The only cysteine in the MGS-like domain of the carbamoyl phosphate synthase large chain from Lachnoclostridium phytofermentans lies in a loop, where its backbone is open to hydrogen bonds. This domain is the target, and the binder is a helical miniprotein of 64 residues. The structures and binding effects described here are computed predictions, not experimental findings.

Target: INLPKHKKMILTVKDADKLEAVSVGRRFKALGYEIYATRSTARVLKENGVDAIPVQKVDGESPTILDLLLGHEIDLVVDTPTQGRDKSRDGFVIRRMSIETGVTCLTSLDTANALLTSLENVADGELSLIDIARI

Starting binder: MDIVERRLLYLRDNGIDEFIEFSKSKGEYHLAWLVAQLYAKAVGDKSIAYKGLEAWEEWEKANN

A model of the two together, with the target as the first chain:
């Protein structure tokens, strides 16, 4: 895993994940990340004391999530789609553009928690997600 | 040993293609997608990330 260059991330989650997203966001903030979030996610984060900058995904007022990816201003995307319903252009575009720009894109809070554990615990000799380059 | 560490050991011992297939067999599609992305960046081969994305998207479509 590459070291974060800008410590900026996207956090946008389905309704069922909104409360768990507060915990995830708080942990990323403790690591120094600035959080951009879609409006409804940003609202829940702010209501629970986690600062977040509201953005739109692809279309709308700049900067959008797509703009931030294309500008290489984001180190991480967490975008948990509505279960069984992610046929929208936005999610499809964001996942593909994350690959093209080299930004890690997570689709569940379980994997976000796994990445957080790796980032929080820099331990020699044990394999973790941040050690994948050494494989 | 937690599940992530066990999967990374599997990746080390078996390679990325086997890892993705194993993760699919265990229903761990989000983890397959994450690990494939990290691995793709580490080796400089975006096609690996697309393999992980395809596995996740196939699962998501099937589990509406």
């Amino acid at each position: 895993i590459n070291l974060p260059k800008h410590k900026k991330m996207i956090l946008t989650v389905k309704d069922a994940d909104k409360l768990e997203a507060v915990s995830v966001g708080r942990r990323f903030k403790a690591l120094g990340y600035e959080i951009y979030a879609t409006r409804s996610t940003a609202r829940v984060l702010k209501e629970n004391g986690v600062d977040a900058i509201p953005v739109q995904k692809v279309d709308g007022e700049s900067p959008t999530i797509l703009d931030l990816l294309l500008g290489h201003e984001i180190d991480l995307v967490v975008d948990t789609p509505t279960q069984g319903r992610d046929k929208s252009r936005d999610g499809f575009v964001i996942r593909r553009m994350s690959i093209e720009t080299g930004v890690t894109c997570l689709t569940s809070l379980d994997t976000a928690n796994a990445l957080l554990t790796s980032l929080e615990n820099v331990a020699d000799g044990e394999l973790s997600l941040i050690d994948i380059a050494r494989i | 040993m937690d599940i992530v560490e066990r999967r990374l050991l599997y990746l080390r011992d078996n390679g990325i293609d086997e890892f993705i297939e194993f993760s699919k067999s265990k229903g761990e599609y989000h983890l397959a997608w994450l690990v494939a992305q990290l691995y793709a960046k580490a080796v400089g081969d975006k096609s690996i990330a697309y393999k992980g994305l395809e596995a996740w998207e196939e699962w998501e479509k099937a589990n509406n």

Each design makes one change to the running best, which is initially the starting binder.

Problem: The binder's K41, in helix 3, lies against the target's G102 and hydrogen-bonds to its backbone. What does K41R do?

Solution: It is expected to hurt. Arginine keeps the backbone bond and adds one to the target's T104, so the contacts leave the loss unexplained.

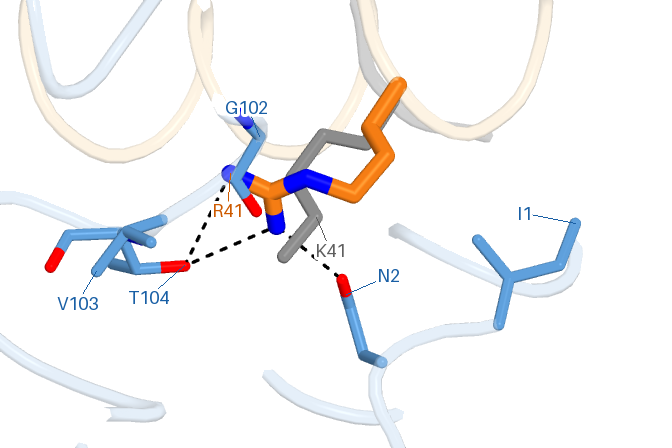
K41R near the target's G102, V103 and T104, with the old side chain gray, the new one orange and target residues blue. Only one of the repeated predictions is pictured each time, with dashes for its possible hydrogen bonds; only those that persist from model to model count as bonds in the text.

Problem: The binder's D2, in the N-terminal loop, has no lasting partner on the target. How does D2T fare?

Solution: This change is expected to hurt. Threonine finds no partner either, while the binder's L8 and L9 lose contacts along the target's L127 to L129. The start of helix 1 may be disturbed.

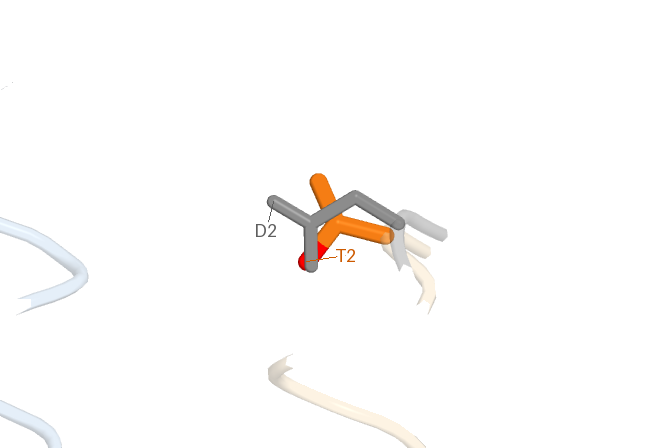
D2T, with the old binder laid onto the new pose and no target residue close enough to draw.

Problem: The binder's E60, in helix 4, only grazes the target's Q83. What follows from E60W?

Solution: Tryptophan is expected to help, and this design becomes the running best. The ring rests against Q83, probably covering loop surface that glutamate leaves exposed. Elsewhere, the binder's D2 gains a hydrogen bond to the target's S118, though the binder's L8 loses some packing.

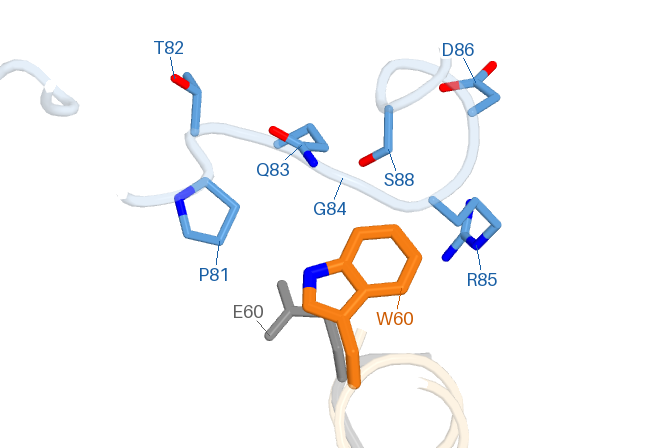
E60W beside the target's loop from P81 to D86.

Problem: The binder's Q37, in helix 3, touches the target's cysteine, C105, and hydrogen-bonds to its backbone. What about Q37Y?

Solution: The swap is expected to hurt. Tyrosine bonds to the backbone of the target's S98 and V103 and touches more of the surrounding surface, but leaves C105. The glutamine amide's fit to that backbone may be worth more than the added coverage.

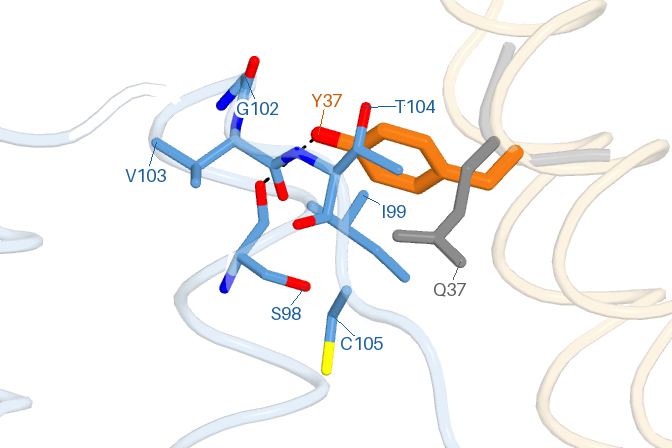
Q37Y with the target's S98, I99 and G102 to C105.

Problem: The binder's Y50, in helix 4, covers the target's I99 and hydrogen-bonds to E100. How does Y50H compare?

Solution: Histidine is expected to hurt a great deal. It keeps both partners and also meets the target's R96, but the binder's W56 loses contact with the target's P81 and its bond to T107. The smaller, more polar ring may seat helix 4 less well.

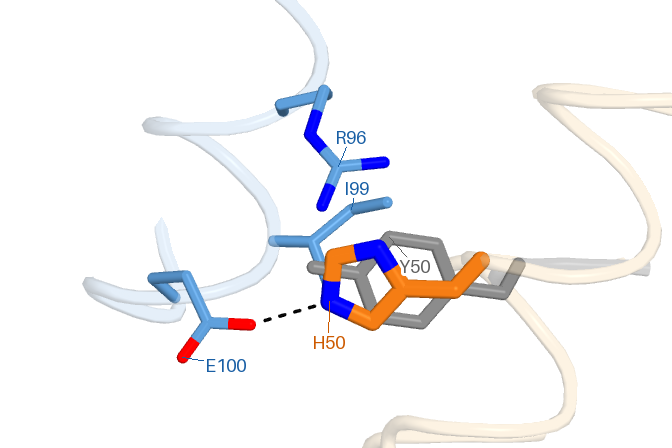
Y50H with the target's R96, I99 and E100.

Problem: The binder's K61, late in helix 4, makes no consistent contact with the target. What is the effect of K61E?

Solution: The charge reversal is expected to help, and it joins E60W in the running best. Glutamate only brushes the target's R85, so the benefit may come from removing a positive charge near that arginine. The binder's E57 and K41 gain bonds to the target's R95 and T104 respectively, while the binder's W33 loses its backbone bond to C105.

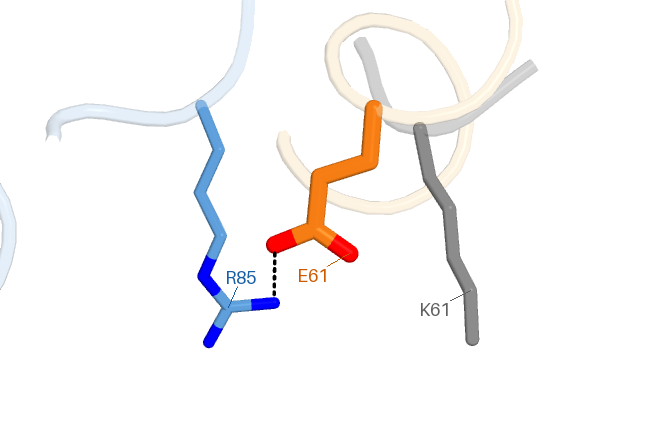
K61E near the target's R85.

Problem: The binder's E5, in helix 1, skims the target's L127 and L129. What happens with E5Q?

Solution: No real difference is expected, and E5 stays. Glutamine leans on the target's I132, but neither this contact nor the loss of charge seems to matter.

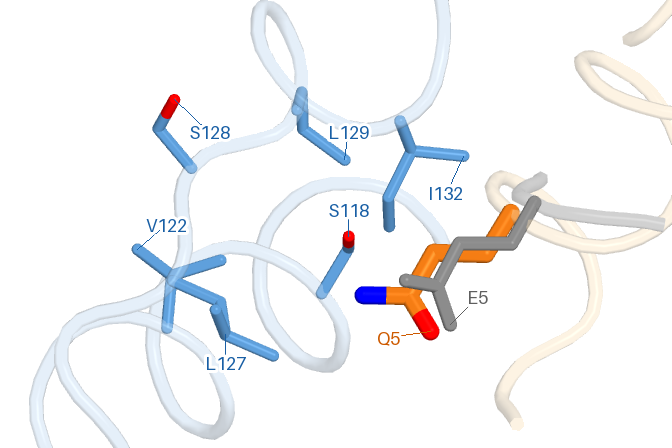
E5Q among the target's L127, L129 and I132.

Problem: The binder's W56, in helix 4, contacts the target's P81, R95 and T107 and hydrogen-bonds to T107. Where does W56N lead?

Solution: It is expected to hurt. Asparagine retains only a glancing contact with T107. It is probably too small to span these residues as the tryptophan ring does.

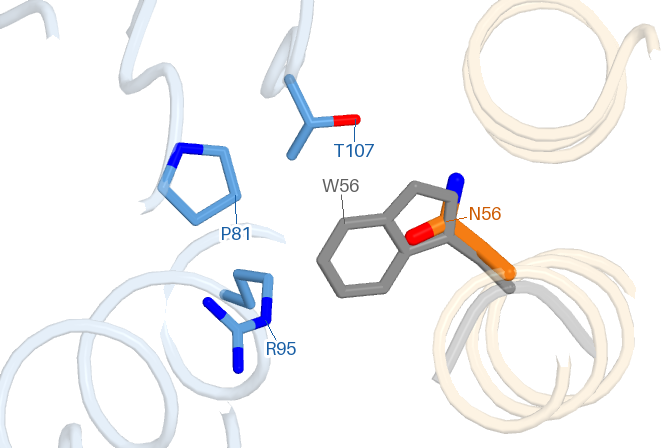
W56N with the target's P81, R95 and T107.

Problem: The binder's E5 still lies loosely by the target's L127 and L129. What does E5K bring?

Solution: The change is expected to be neutral and is not kept. Lysine hydrogen-bonds to the target's S118, forms a salt bridge with E126 and touches L129 and I132. However, the binder's D2 now sits near the like-charged E126. Since acid, amide and base perform alike, position 5 probably contributes little overall.

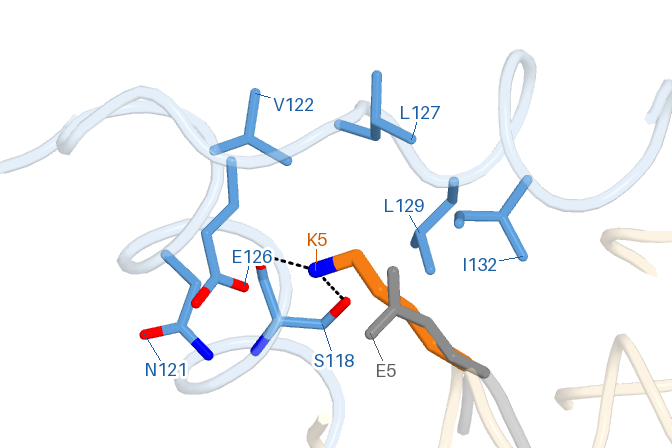
E5K with the target's S118, E126, L129 and I132.

Problem: The binder's E61 makes only faint contact with the target's R85. How does E61V turn out?

Solution: Binding is expected to stay about the same, so E61 remains. Valine has no regular target partner. This supports the idea that the earlier gain comes from losing lysine more than from adding an acid.

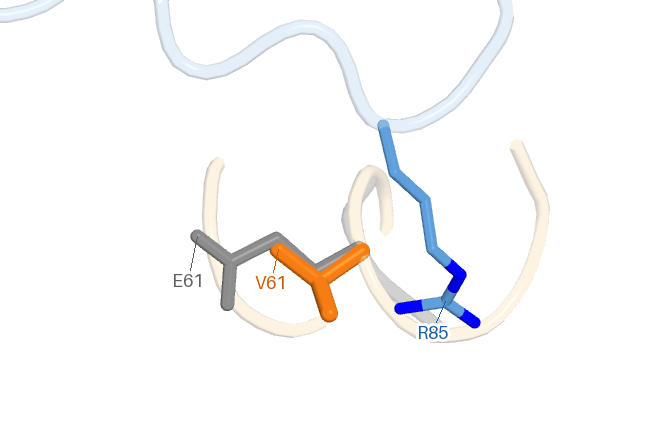
E61V near the target's R85.

Problem: The binder's A49, in helix 4, sits against the target's I99. What comes of A49L?

Solution: Leucine is expected to hurt badly. It still meets I99, and the binder gains some bonds to nearby target backbone, but its D2 and V4 lose the target's S118 and A114. Extra bulk in a snug spot may lever the binder's N-terminal end away.

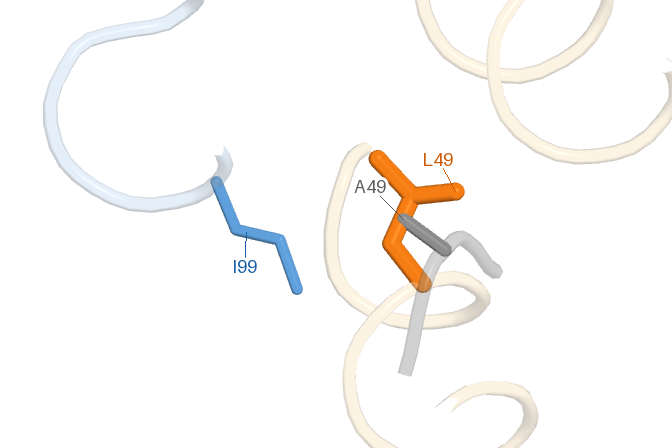
A49L against the target's I99.

Problem: The binder's V4, in helix 1, rests on the target's A114. What does V4A do?

Solution: Trimming it is expected to hurt. Alanine appears too short to reach the target, and the binder's D2 also lets go of the target's S118. The binder's M1 comes onto A114, apparently without making up the loss.

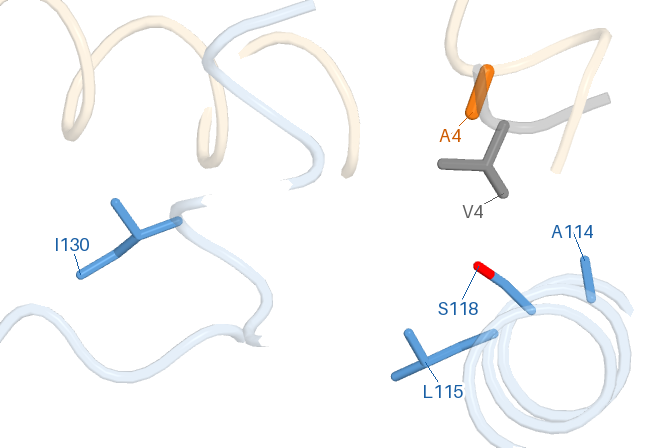
V4A near the target's A114, L115 and S118.

Problem: The binder's L34, in helix 3, nestles against the target's L106 and L115. How does L34I perform?

Solution: This design is expected to hurt binding severely. Isoleucine keeps L106 but trades L115 for T111. The two side chains are equal in size, so shape is the likely cause: isoleucine branches nearer the backbone and may fit this nonpolar patch poorly.

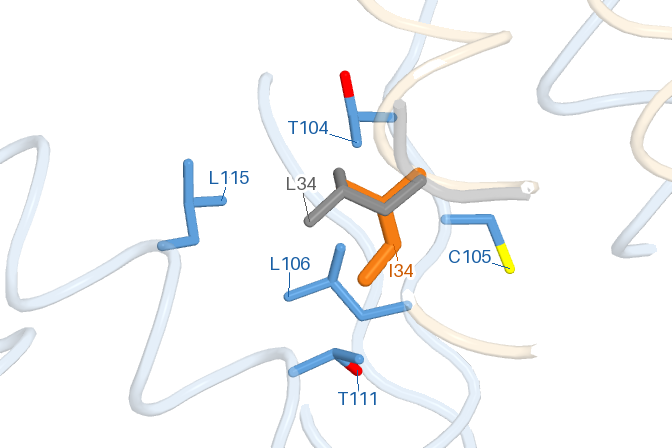
L34I with the target's L106, T111 and L115.

Problem: The binder's L8, in helix 1, touches the target's L129. What about L8M?

Solution: It is expected neither to help nor to hurt, and L8 is retained. Methionine holds no stable contact, which suggests that the touch on L129 is dispensable.

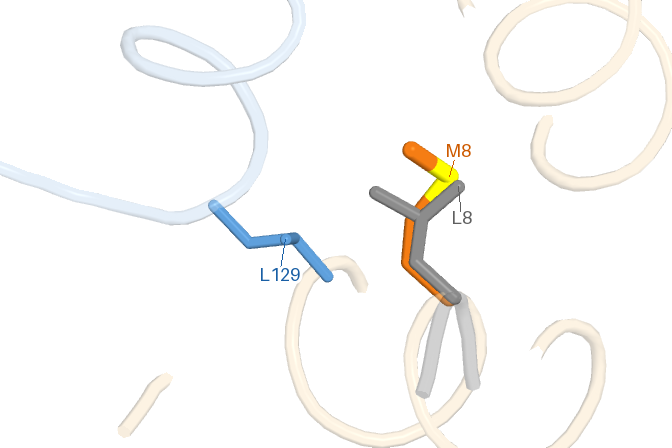
L8M near the target's L129.

Problem: In the running best, the binder's W60 lies on the target's P81 and hydrogen-bonds to the backbone of G84. What follows from W60D?

Solution: Aspartate is expected to hurt heavily. It merely skirts the target's R85, D86 and K87, the binder shifts position, and its D2 and V4 lose their target contacts. Both acids seen at position 60 trail tryptophan, so this loop seems to reward a broad ring over a negative charge.

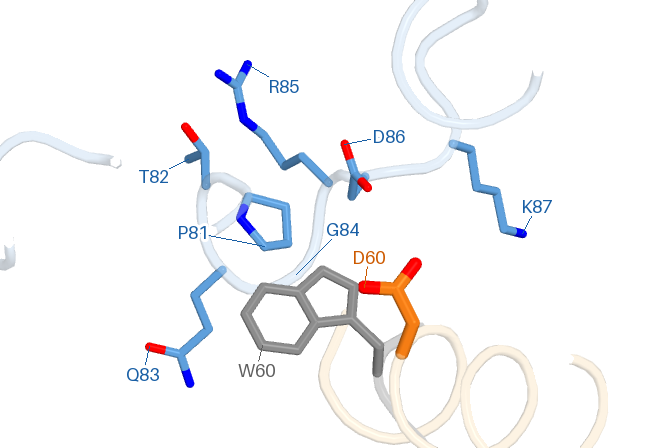
W60D beside the target's loop from P81 to K87.

Problem: The binder's L9, in helix 1, has no persistent target contact in the running best. How does L9W fare?

Solution: Little change is expected, and L9 stays. Tryptophan does not engage the target either, so a large ring presumably offers nothing without a surface to cover.

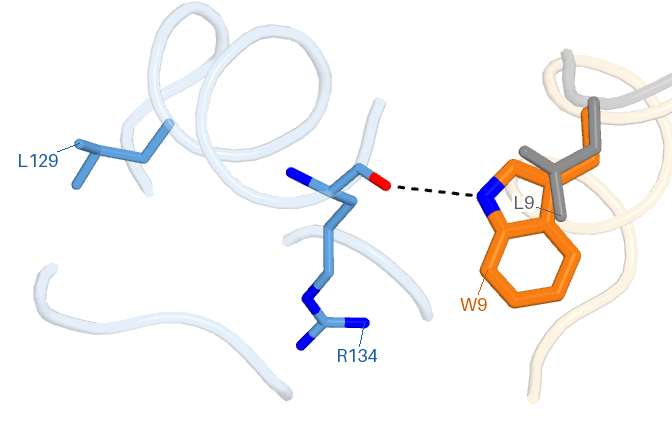
L9W with the target's L129 and R134.

The best design overall carries E60W/K61E. It is expected to bind far better than the starting binder, and its interface is predicted with confidence.

Final binder: MDIVERRLLYLRDNGIDEFIEFSKSKGEYHLAWLVAQLYAKAVGDKSIAYKGLEAWEEWWEANN

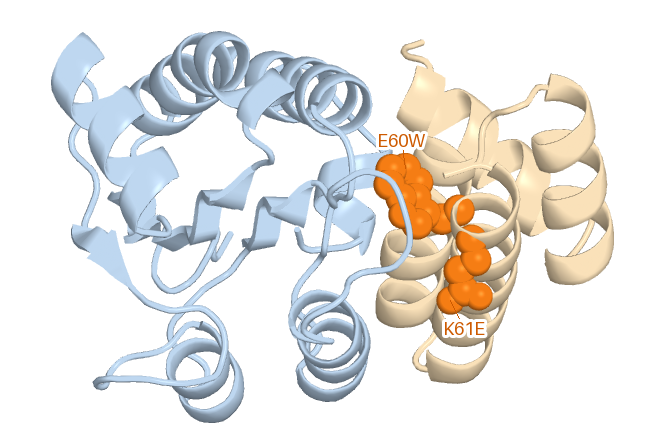
The whole final complex, with the target pale blue, the binder pale orange and the side chains that differ from the start as orange spheres.

The predictions favor an interface carried by binder helices 3 and 4. In helix 3, they favor leucine at 34 against the target's L106 and L115, glutamine at 37 for the backbone of C105, and lysine at 41 by G102 and T104. The binder's H30 and W33 also contact the target's T107, though neither is varied.

In helix 4, they favor a small alanine at 49 and a tyrosine at 50 over the target's I99, with tryptophans at 56 and 60 around the target's P81. The binder's K46, L53 and E57, also untested, add packing and salt bridges along the target's R95 to E100. Position 61 does better with glutamate or valine than with lysine. At the N-terminal end, D2 and V4 are favored opposite the target's S118 and A114, while positions 5, 8 and 9 tolerate the changes tried.

The predictions argue against extra bulk at 37 or 49, arginine at 41, isoleucine at 34, and smaller side chains at 4, 50, 56 or 60. For this target, they favor a close match in shape over simply adding contacts.